# Fitting a nanobody to a SWIM-type domain

A binder at this site has to cover greasy helical surfaces, meet the exposed backbone of a strand, and accommodate the charged side chains around both. The target is a SWIM-type domain-containing protein from a Thermoprotei archaeon, and the binder is a 121-residue nanobody. All structures and binding outcomes here are computed predictions, not measurements.

Target: MSGEYLKILSKAERLIEEGRVVRISSLMFYVIGDHGKYFVYVEDRGVKCNCPGFRKRGFCSHAIAILLLILRKEYRDILEEGLRKRLQEQLNVIKQGIYPR

Starting nanobody: QVQLQESGGGLVQAGGSLRLSCAASGRTDSILSMGWFRQAPGTEREFVAAIFVAVGTTYYADSVKGRFTISIDKAKNTVYLQMNSLKPEDTAVYYCAALVPNRGSLLPFYWGQGTQVTVSS

Computed backbone of the complex, before any changes:
């Protein structure tokens, strides 16, 4: 039990630190996970994610990452850095001519 | 389902201390995190502090770091907020919150009814 929670919490912190969270709106976020890209929605009474882990257990590292991020005073700066990194990655793909499937 | 009951609010002089308590009942073995938010009149509810129950990791708003401490008594399913060096700006209704997975499409927050903290100059 606690080992699984620790892994999920640690992964959530890593997603934030690696700039993998992109804010789409005040209530909607895009997360670049290890195995896919997912959306996290903030609602009046909770949060949800469209990833398989969330459907299976009712929480996930992506949803926890959003909760942890919005608690920080510097979350706007962190989100802006993540956006810059994401845009730079897209530019690098275009310059290299690599077209992912 | 989880029910949350806050207590410990009141009137205190600036520089003083208060300790808030939040007792959880119901499906308490599935609580992922507990925490405190506050709301002053005419403002949005703001985060104060949280603790992840199983691992003990804590998070604080910058405005309360070094003055407030969140802790938990797992045996009583009760979270505490020790508030020291209180300022008039800390005046608000304080709400306990719990994050409880339920295998549905939503990871819900559960809220208490709030306890008033008033800090006078």
């Amino acid at each position: 039990m606690s080992g699984e929670y620790l892994k999920i919490l640690s992964k959530a912190e890593r997603l934030i630190e690696e700039g993998r969270v992109v804010r789409i709106s005040s209530l909607m976020f895009y997360v670049i996970g290890d195995h896919g890209k997912y959306f996290v929605y903030v609602e009046d009474r909770g949060v949800k994610c469209n990833c398989p882990g969330f459907r299976k257990r009712g929480f996930c590292s992506h949803a926890i990452a959003i909760l942890l991020l919005i608690l920080r005073k510097e979350y706007r700066d962190i989100l802006e850095e993540g956006l810059r990194k994401r845009l730079q990655e897209q530019l690098n793909v275009i310059k290299q001519g690599i077209y992912p499937r | 389902q989880v029910q949350l009951q806050e207590s410990g609010g009141g009137l205190v002089q600036a520089g003083g201390s208060l300790r808030l308590s939040c007792a959880a009942s119901g499906r308490t073995d599935s609580i992922l995190s507990m925490g405190w938010f506050r709301q002053a009149p005419g403002t949005e509810r703001e985060f104060v502090a949280a603790i992840f129950v199983a691992v003990g990791t804590t998070y604080y708003a910058d405005s309360v770091k070094g003055r407030f401490t969140i802790s938990i008594d797992k045996a009583k399913n009760t979270v505490y907020l020790q508030m020291n060096s209180l300022k008039p700006e800390d005046t608000a209704v304080y709400y306990c919150a719990a994050l409880v997975p339920n295998r549905g499409s939503l990871l819900p927050f559960y809220w208490g009814q709030g306890t008033q903290v008033t800090v006078s100059s």

Numbering runs sequentially along each chain, rather than by an antibody scheme. Every replacement is in the binder, and each trial is compared with the working design, the best so far.

## Trial 1: V55P+R103K

V55P+R103K makes predicted binding essentially no different. In CDR2, proline touches target L6 just as valine does. In CDR3, R103 has no steady partner, and lysine only grazes target K56 and G58. Binder K65 gains a salt bridge to target E74, without evident benefit. Neither replacement is kept.

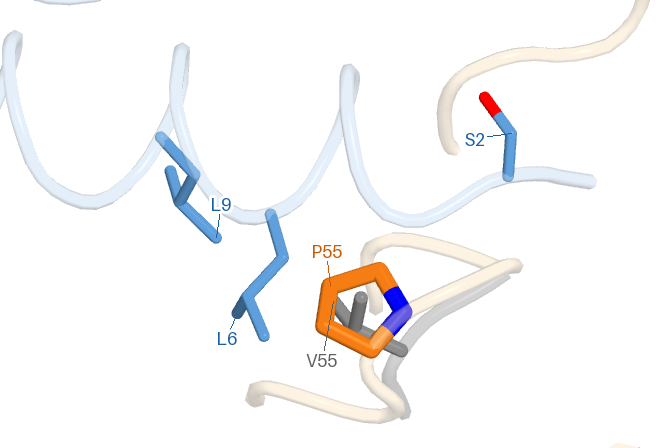
V55P near target S2, L6 and L9, with the old side chain gray, the new one orange and target residues blue. Each close-up shows one of several predicted models, with close polar atoms joined by dashes; some don't hold up in repeat predictions, and the text doesn't count them.

## Trial 2: Y59W

In the Y59W variant, predicted recognition of the target is much poorer. CDR2's Y59 hydrogen-bonds to target E13 and rests against L68. Tryptophan is bulkier and lacks the hydroxyl, either of which could explain why the variant cannot be placed reliably on the target.

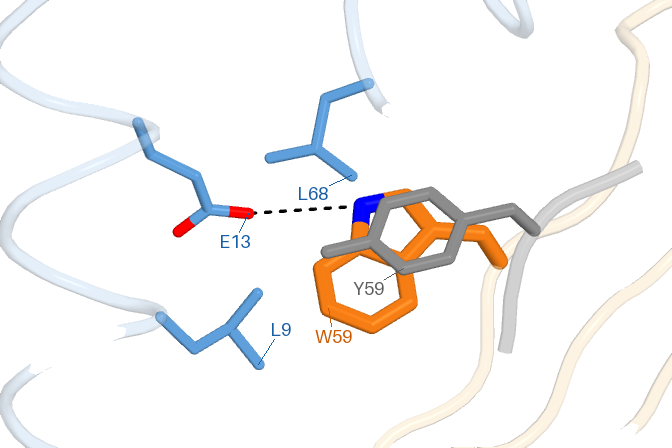
Y59W beside target L9, E13 and L68.

## Trial 3: P101W+L107Y

With P101W+L107Y, modelled binding weakens sharply. In CDR3, P101 lies against target G58 and F59, while L107 nestles among target V47, F54 and F59 and forms a backbone hydrogen bond with V47. Two large rings may crowd this region, but no dependable arrangement emerges, and their effects cannot be separated.

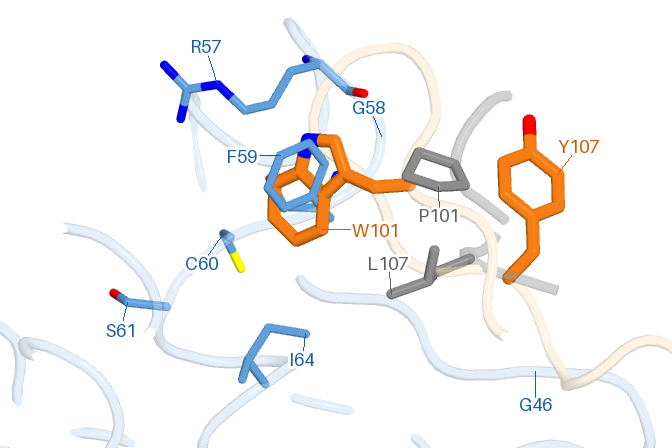
P101W+L107Y laid onto the earlier design's pose, near target G46, G58, F59 and I64.

## Trial 4: S105D

S105D makes predicted binding stronger. Serine and aspartate at this CDR3 position both merely brush target K48 and F54, so the contacts do not explain the gain. Attraction to the nearby lysine is possible, though no salt bridge appears. S105D enters the working design.

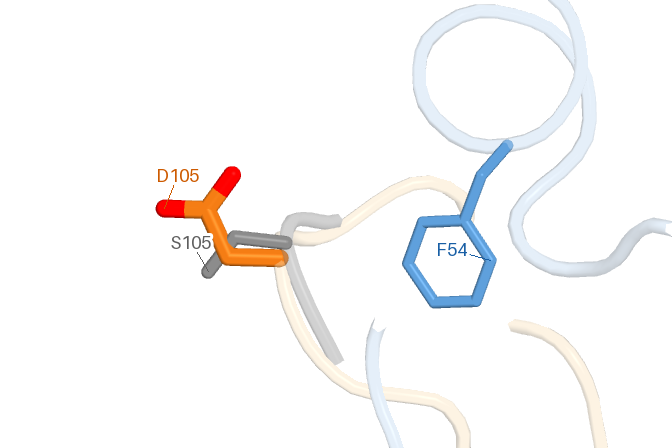
S105D near target F54.

## Trial 5: F52D+Y59M

In the F52D+Y59M variant, computed recognition is far poorer, with no trustworthy binding geometry. CDR2's F52 sits against target L9, I64 and L68, a nonpolar patch where aspartate would be costly to bury. Methionine cannot reproduce Y59's hydroxyl bond to target E13. Either change could be responsible.

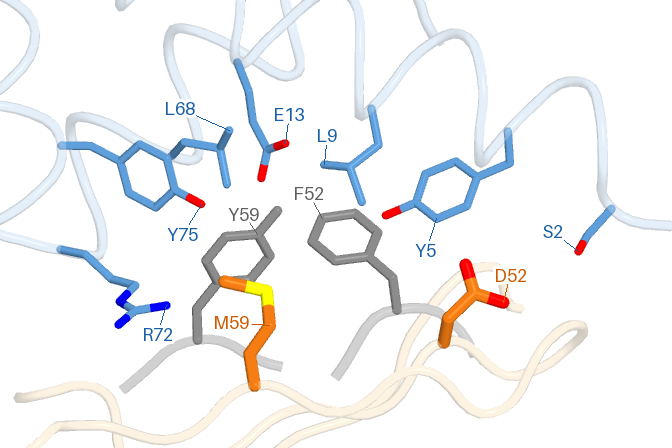
F52D+Y59M with target residues including L9, E13 and L68.

## Trial 6: L32V+F52Y

With L32V+F52Y, expected binding falls steeply, and the complex has no convincing structure. CDR1's L32 reaches the rings of target Y5 and F59, which the shorter valine may struggle to do. Meanwhile, tyrosine brings a polar hydroxyl toward F52's greasy partners. This pairing cannot show which matters more.

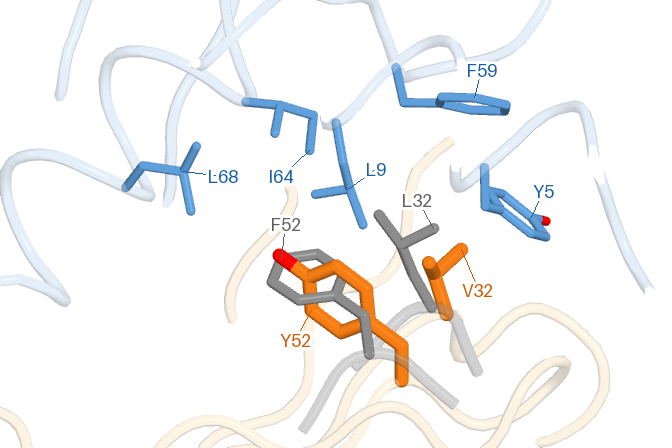
L32V+F52Y among target Y5, L9, F59, I64 and L68.

## Trial 7: L32A

L32A makes predicted binding weaker. Alanine still touches target Y5 but no longer reaches F59, suggesting that leucine's length matters for spanning the two rings. A new contact between binder E46 and target K73 does not make up the difference.

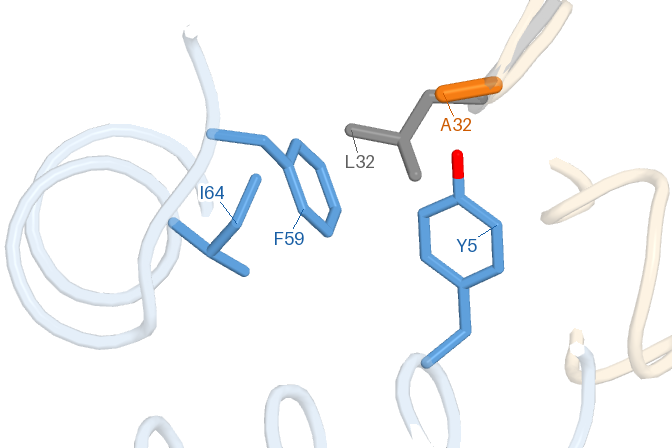
L32A near target Y5, F59 and I64.

## Trial 8: L32W

In the L32W variant, modelled recognition is much poorer. Tryptophan retains target Y5 and F59 and adds I8 and I64, but binder F52 loses its own contact with I64. The large ring probably intrudes on its neighbor: touching more residues need not mean fitting better.

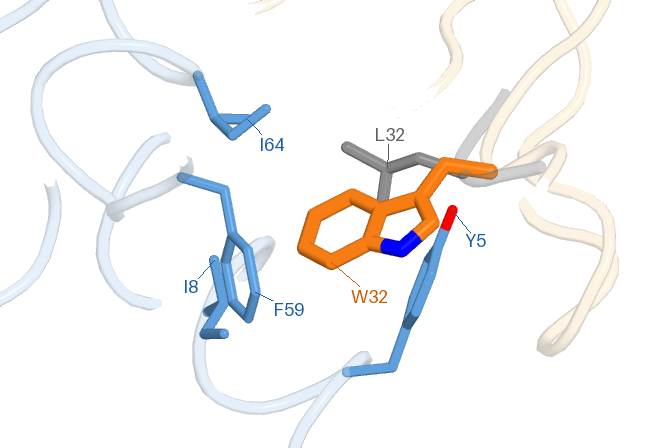
L32W among target Y5, I8, F59 and I64.

## Trial 9: F52Y

With F52Y, predicted binding weakens. The ring keeps target L9 and I64 but loses L68. Elsewhere, binder V55 gains target Y5, while binder L107 loses side-chain contact with target V47. The hydroxyl seems ill suited to this nonpolar patch. The drop is milder than in trial 6, suggesting that L32V also contributes there.

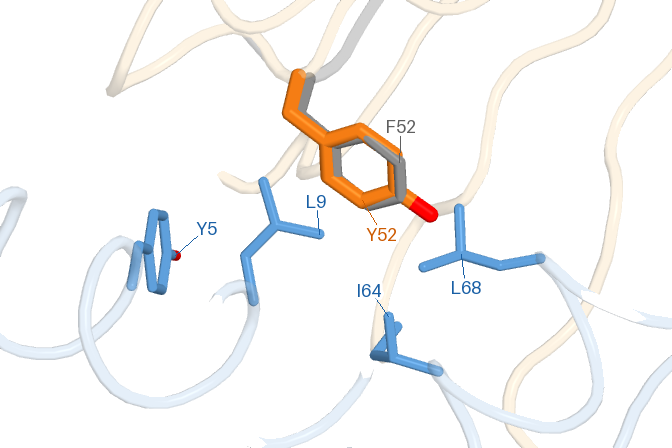
F52Y beside target Y5, L9, I64 and L68.

## Trial 10: L107F+F109L

L107F+F109L makes computed binding far weaker. These CDR3 residues hold the target's strand through backbone hydrogen bonds, L107 to V47 and F109 to R45, and F109 also leans on target R45, G46 and L67. Exchanging the side chains may disturb that alignment, although the variant gives no reliable structure to inspect.

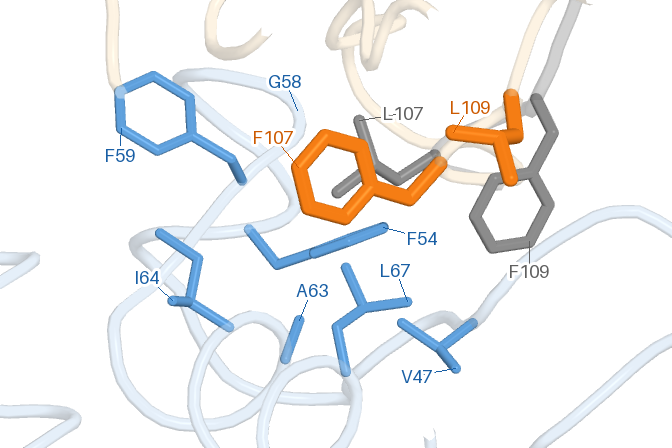
L107F+F109L near target V47, F54, F59 and L67.

## Trial 11: S33A

In the S33A variant, predicted recognition is poorer. Neither serine nor alanine at this CDR1 position touches the target consistently, so the contacts offer no explanation.

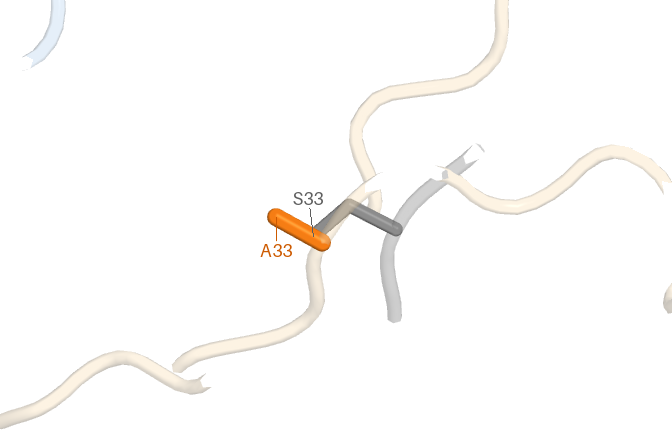
S33A, with no target residue close enough to draw.

## Trial 12: T57V

With T57V, expected binding holds steady. Both similarly shaped side chains meet target L9, so this CDR2 hydroxyl appears dispensable. Binder P101 picks up target G58, but the working design keeps threonine.

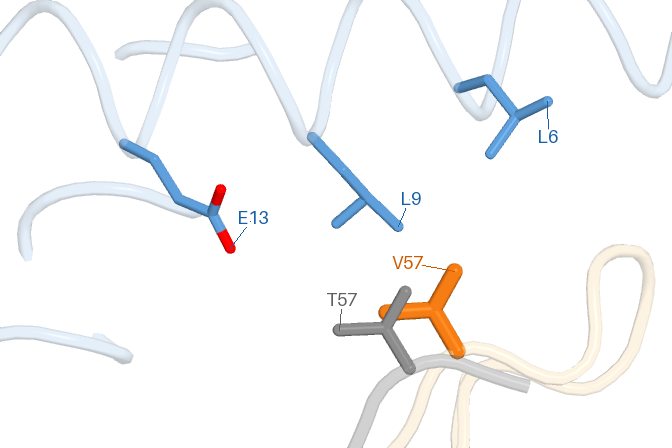
T57V beside target L6, L9 and E13.

## Trial 13: S33A+P108Y

S33A+P108Y makes predicted binding stronger. A33 still has no steady partner. In CDR3, P108 only skims target R45 and G46, whereas tyrosine settles against R45, and aromatic rings suit arginine's flat, charged group. Binder V55, P101 and R103 gain target Y5, G58 and K56, respectively, while L106 loses G46 and V47, and F109 loses G46.

Since S33A alone is unfavorable, P108Y probably drives the gain, though it is never tested singly. Both join S105D in the working design.

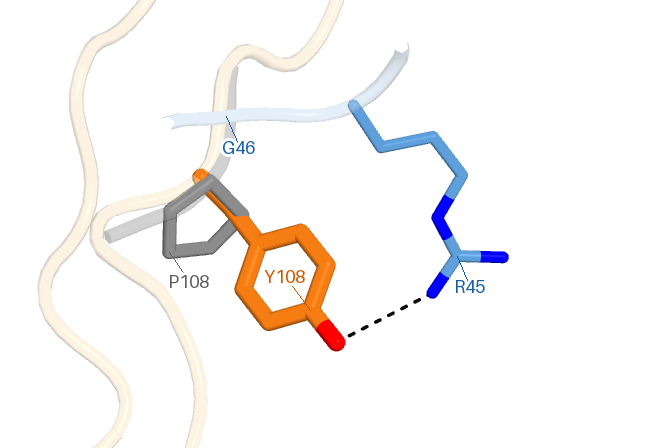
P108Y next to target R45 and G46.

## Trial 14: L107F

In the L107F variant, modelled recognition is far poorer, and no credible complex forms. This isolates one replacement from trial 10. Together with trial 3, it suggests that the space among target V47, F54 and F59 fits leucine but not an aromatic ring.

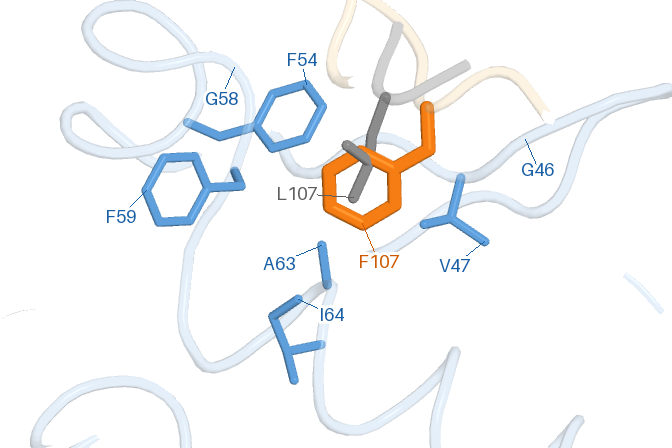
L107F among target residues including V47, F54 and F59.

## Trial 15: L106V

With L106V, predicted binding weakens. Leucine in CDR3 lies across target E43 and K48. Valine keeps K48 and gains G46 and V47, but loses E43. Its shorter reach may cover the strand's side chains less well.

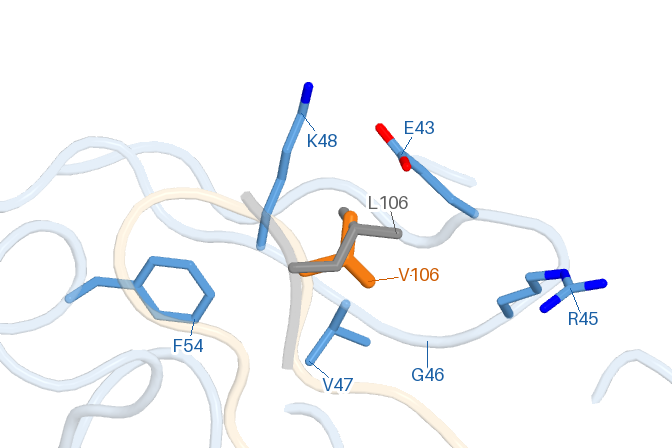
L106V along target E43, G46, V47 and K48.

## Trial 16: A54K+D105T

A54K+D105T leaves computed binding about the same. Lysine in CDR2 keeps alanine's contact with target Y5, and threonine, like aspartate, only grazes target K48 and F54. Binder L106 regains target V47, while binder R103 loses target K56. A negative charge at 105 may therefore be unnecessary, unless the two replacements offset each other. Neither is kept.

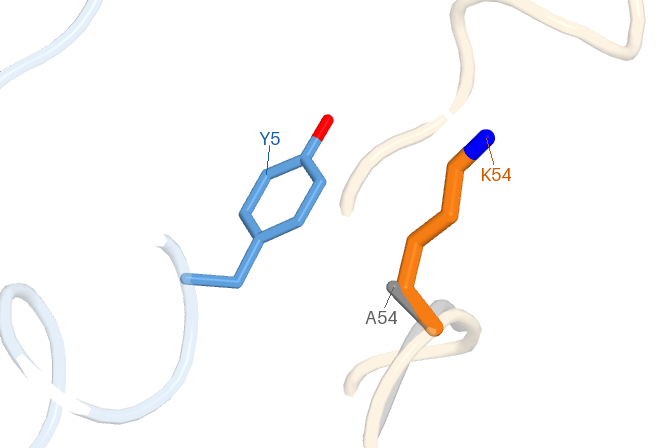
A54K beside target Y5.

## Trial 17: L106R

In the L106R variant, predicted recognition is poorer. Arginine touches target G46 and K48 but, like valine, loses E43. It also puts a positive charge close to K48, and repulsion plausibly adds to the cost.

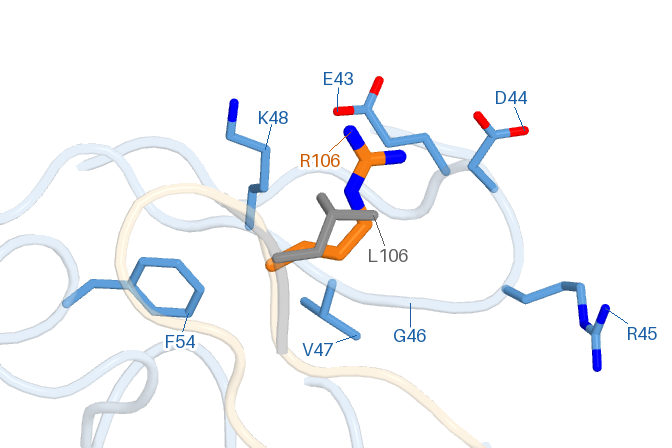
L106R near target E43, G46 and K48.

## What this target wants

The best design comes from trial 13 and carries S33A+S105D+P108Y. It is predicted to bind much better than the starting nanobody, with moderate confidence in the modelled interface.

Final nanobody: QVQLQESGGGLVQAGGSLRLSCAASGRTDSILAMGWFRQAPGTEREFVAAIFVAVGTTYYADSVKGRFTISIDKAKNTVYLQMNSLKPEDTAVYYCAALVPNRGDLLYFYWGQGTQVTVSS

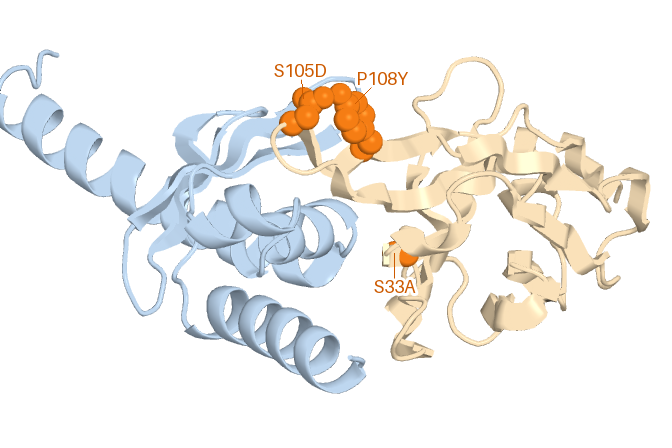
The final complex, with the target pale blue, the binder pale orange and side chains that differ from the start as orange spheres.

On the helices, the predictions favor closely fitted nonpolar side chains: binder L32 between target Y5 and F59, and binder F52 against target L9 and I64. Binder Y59 complements them by covering target L68 while hydrogen-bonding to E13.

Along the strand, they favor binder L107 and F109, whose backbones pair with target V47 and R45. Beside them, leucine suits position 106, across target E43 and K48, and tyrosine appears to suit 108, against R45. Aspartate is preferred over serine at 105, for uncertain reasons. Binder position 57 tolerates valine, and 54, 55 and 103 accept the paired changes tried.

The predictions argue against shrinking or enlarging binder L32, adding polarity at 52, replacing Y59, putting a ring at 107, and shortening 106 or making it positive. At these positions, size and chemical match appear to matter more than touching additional residues.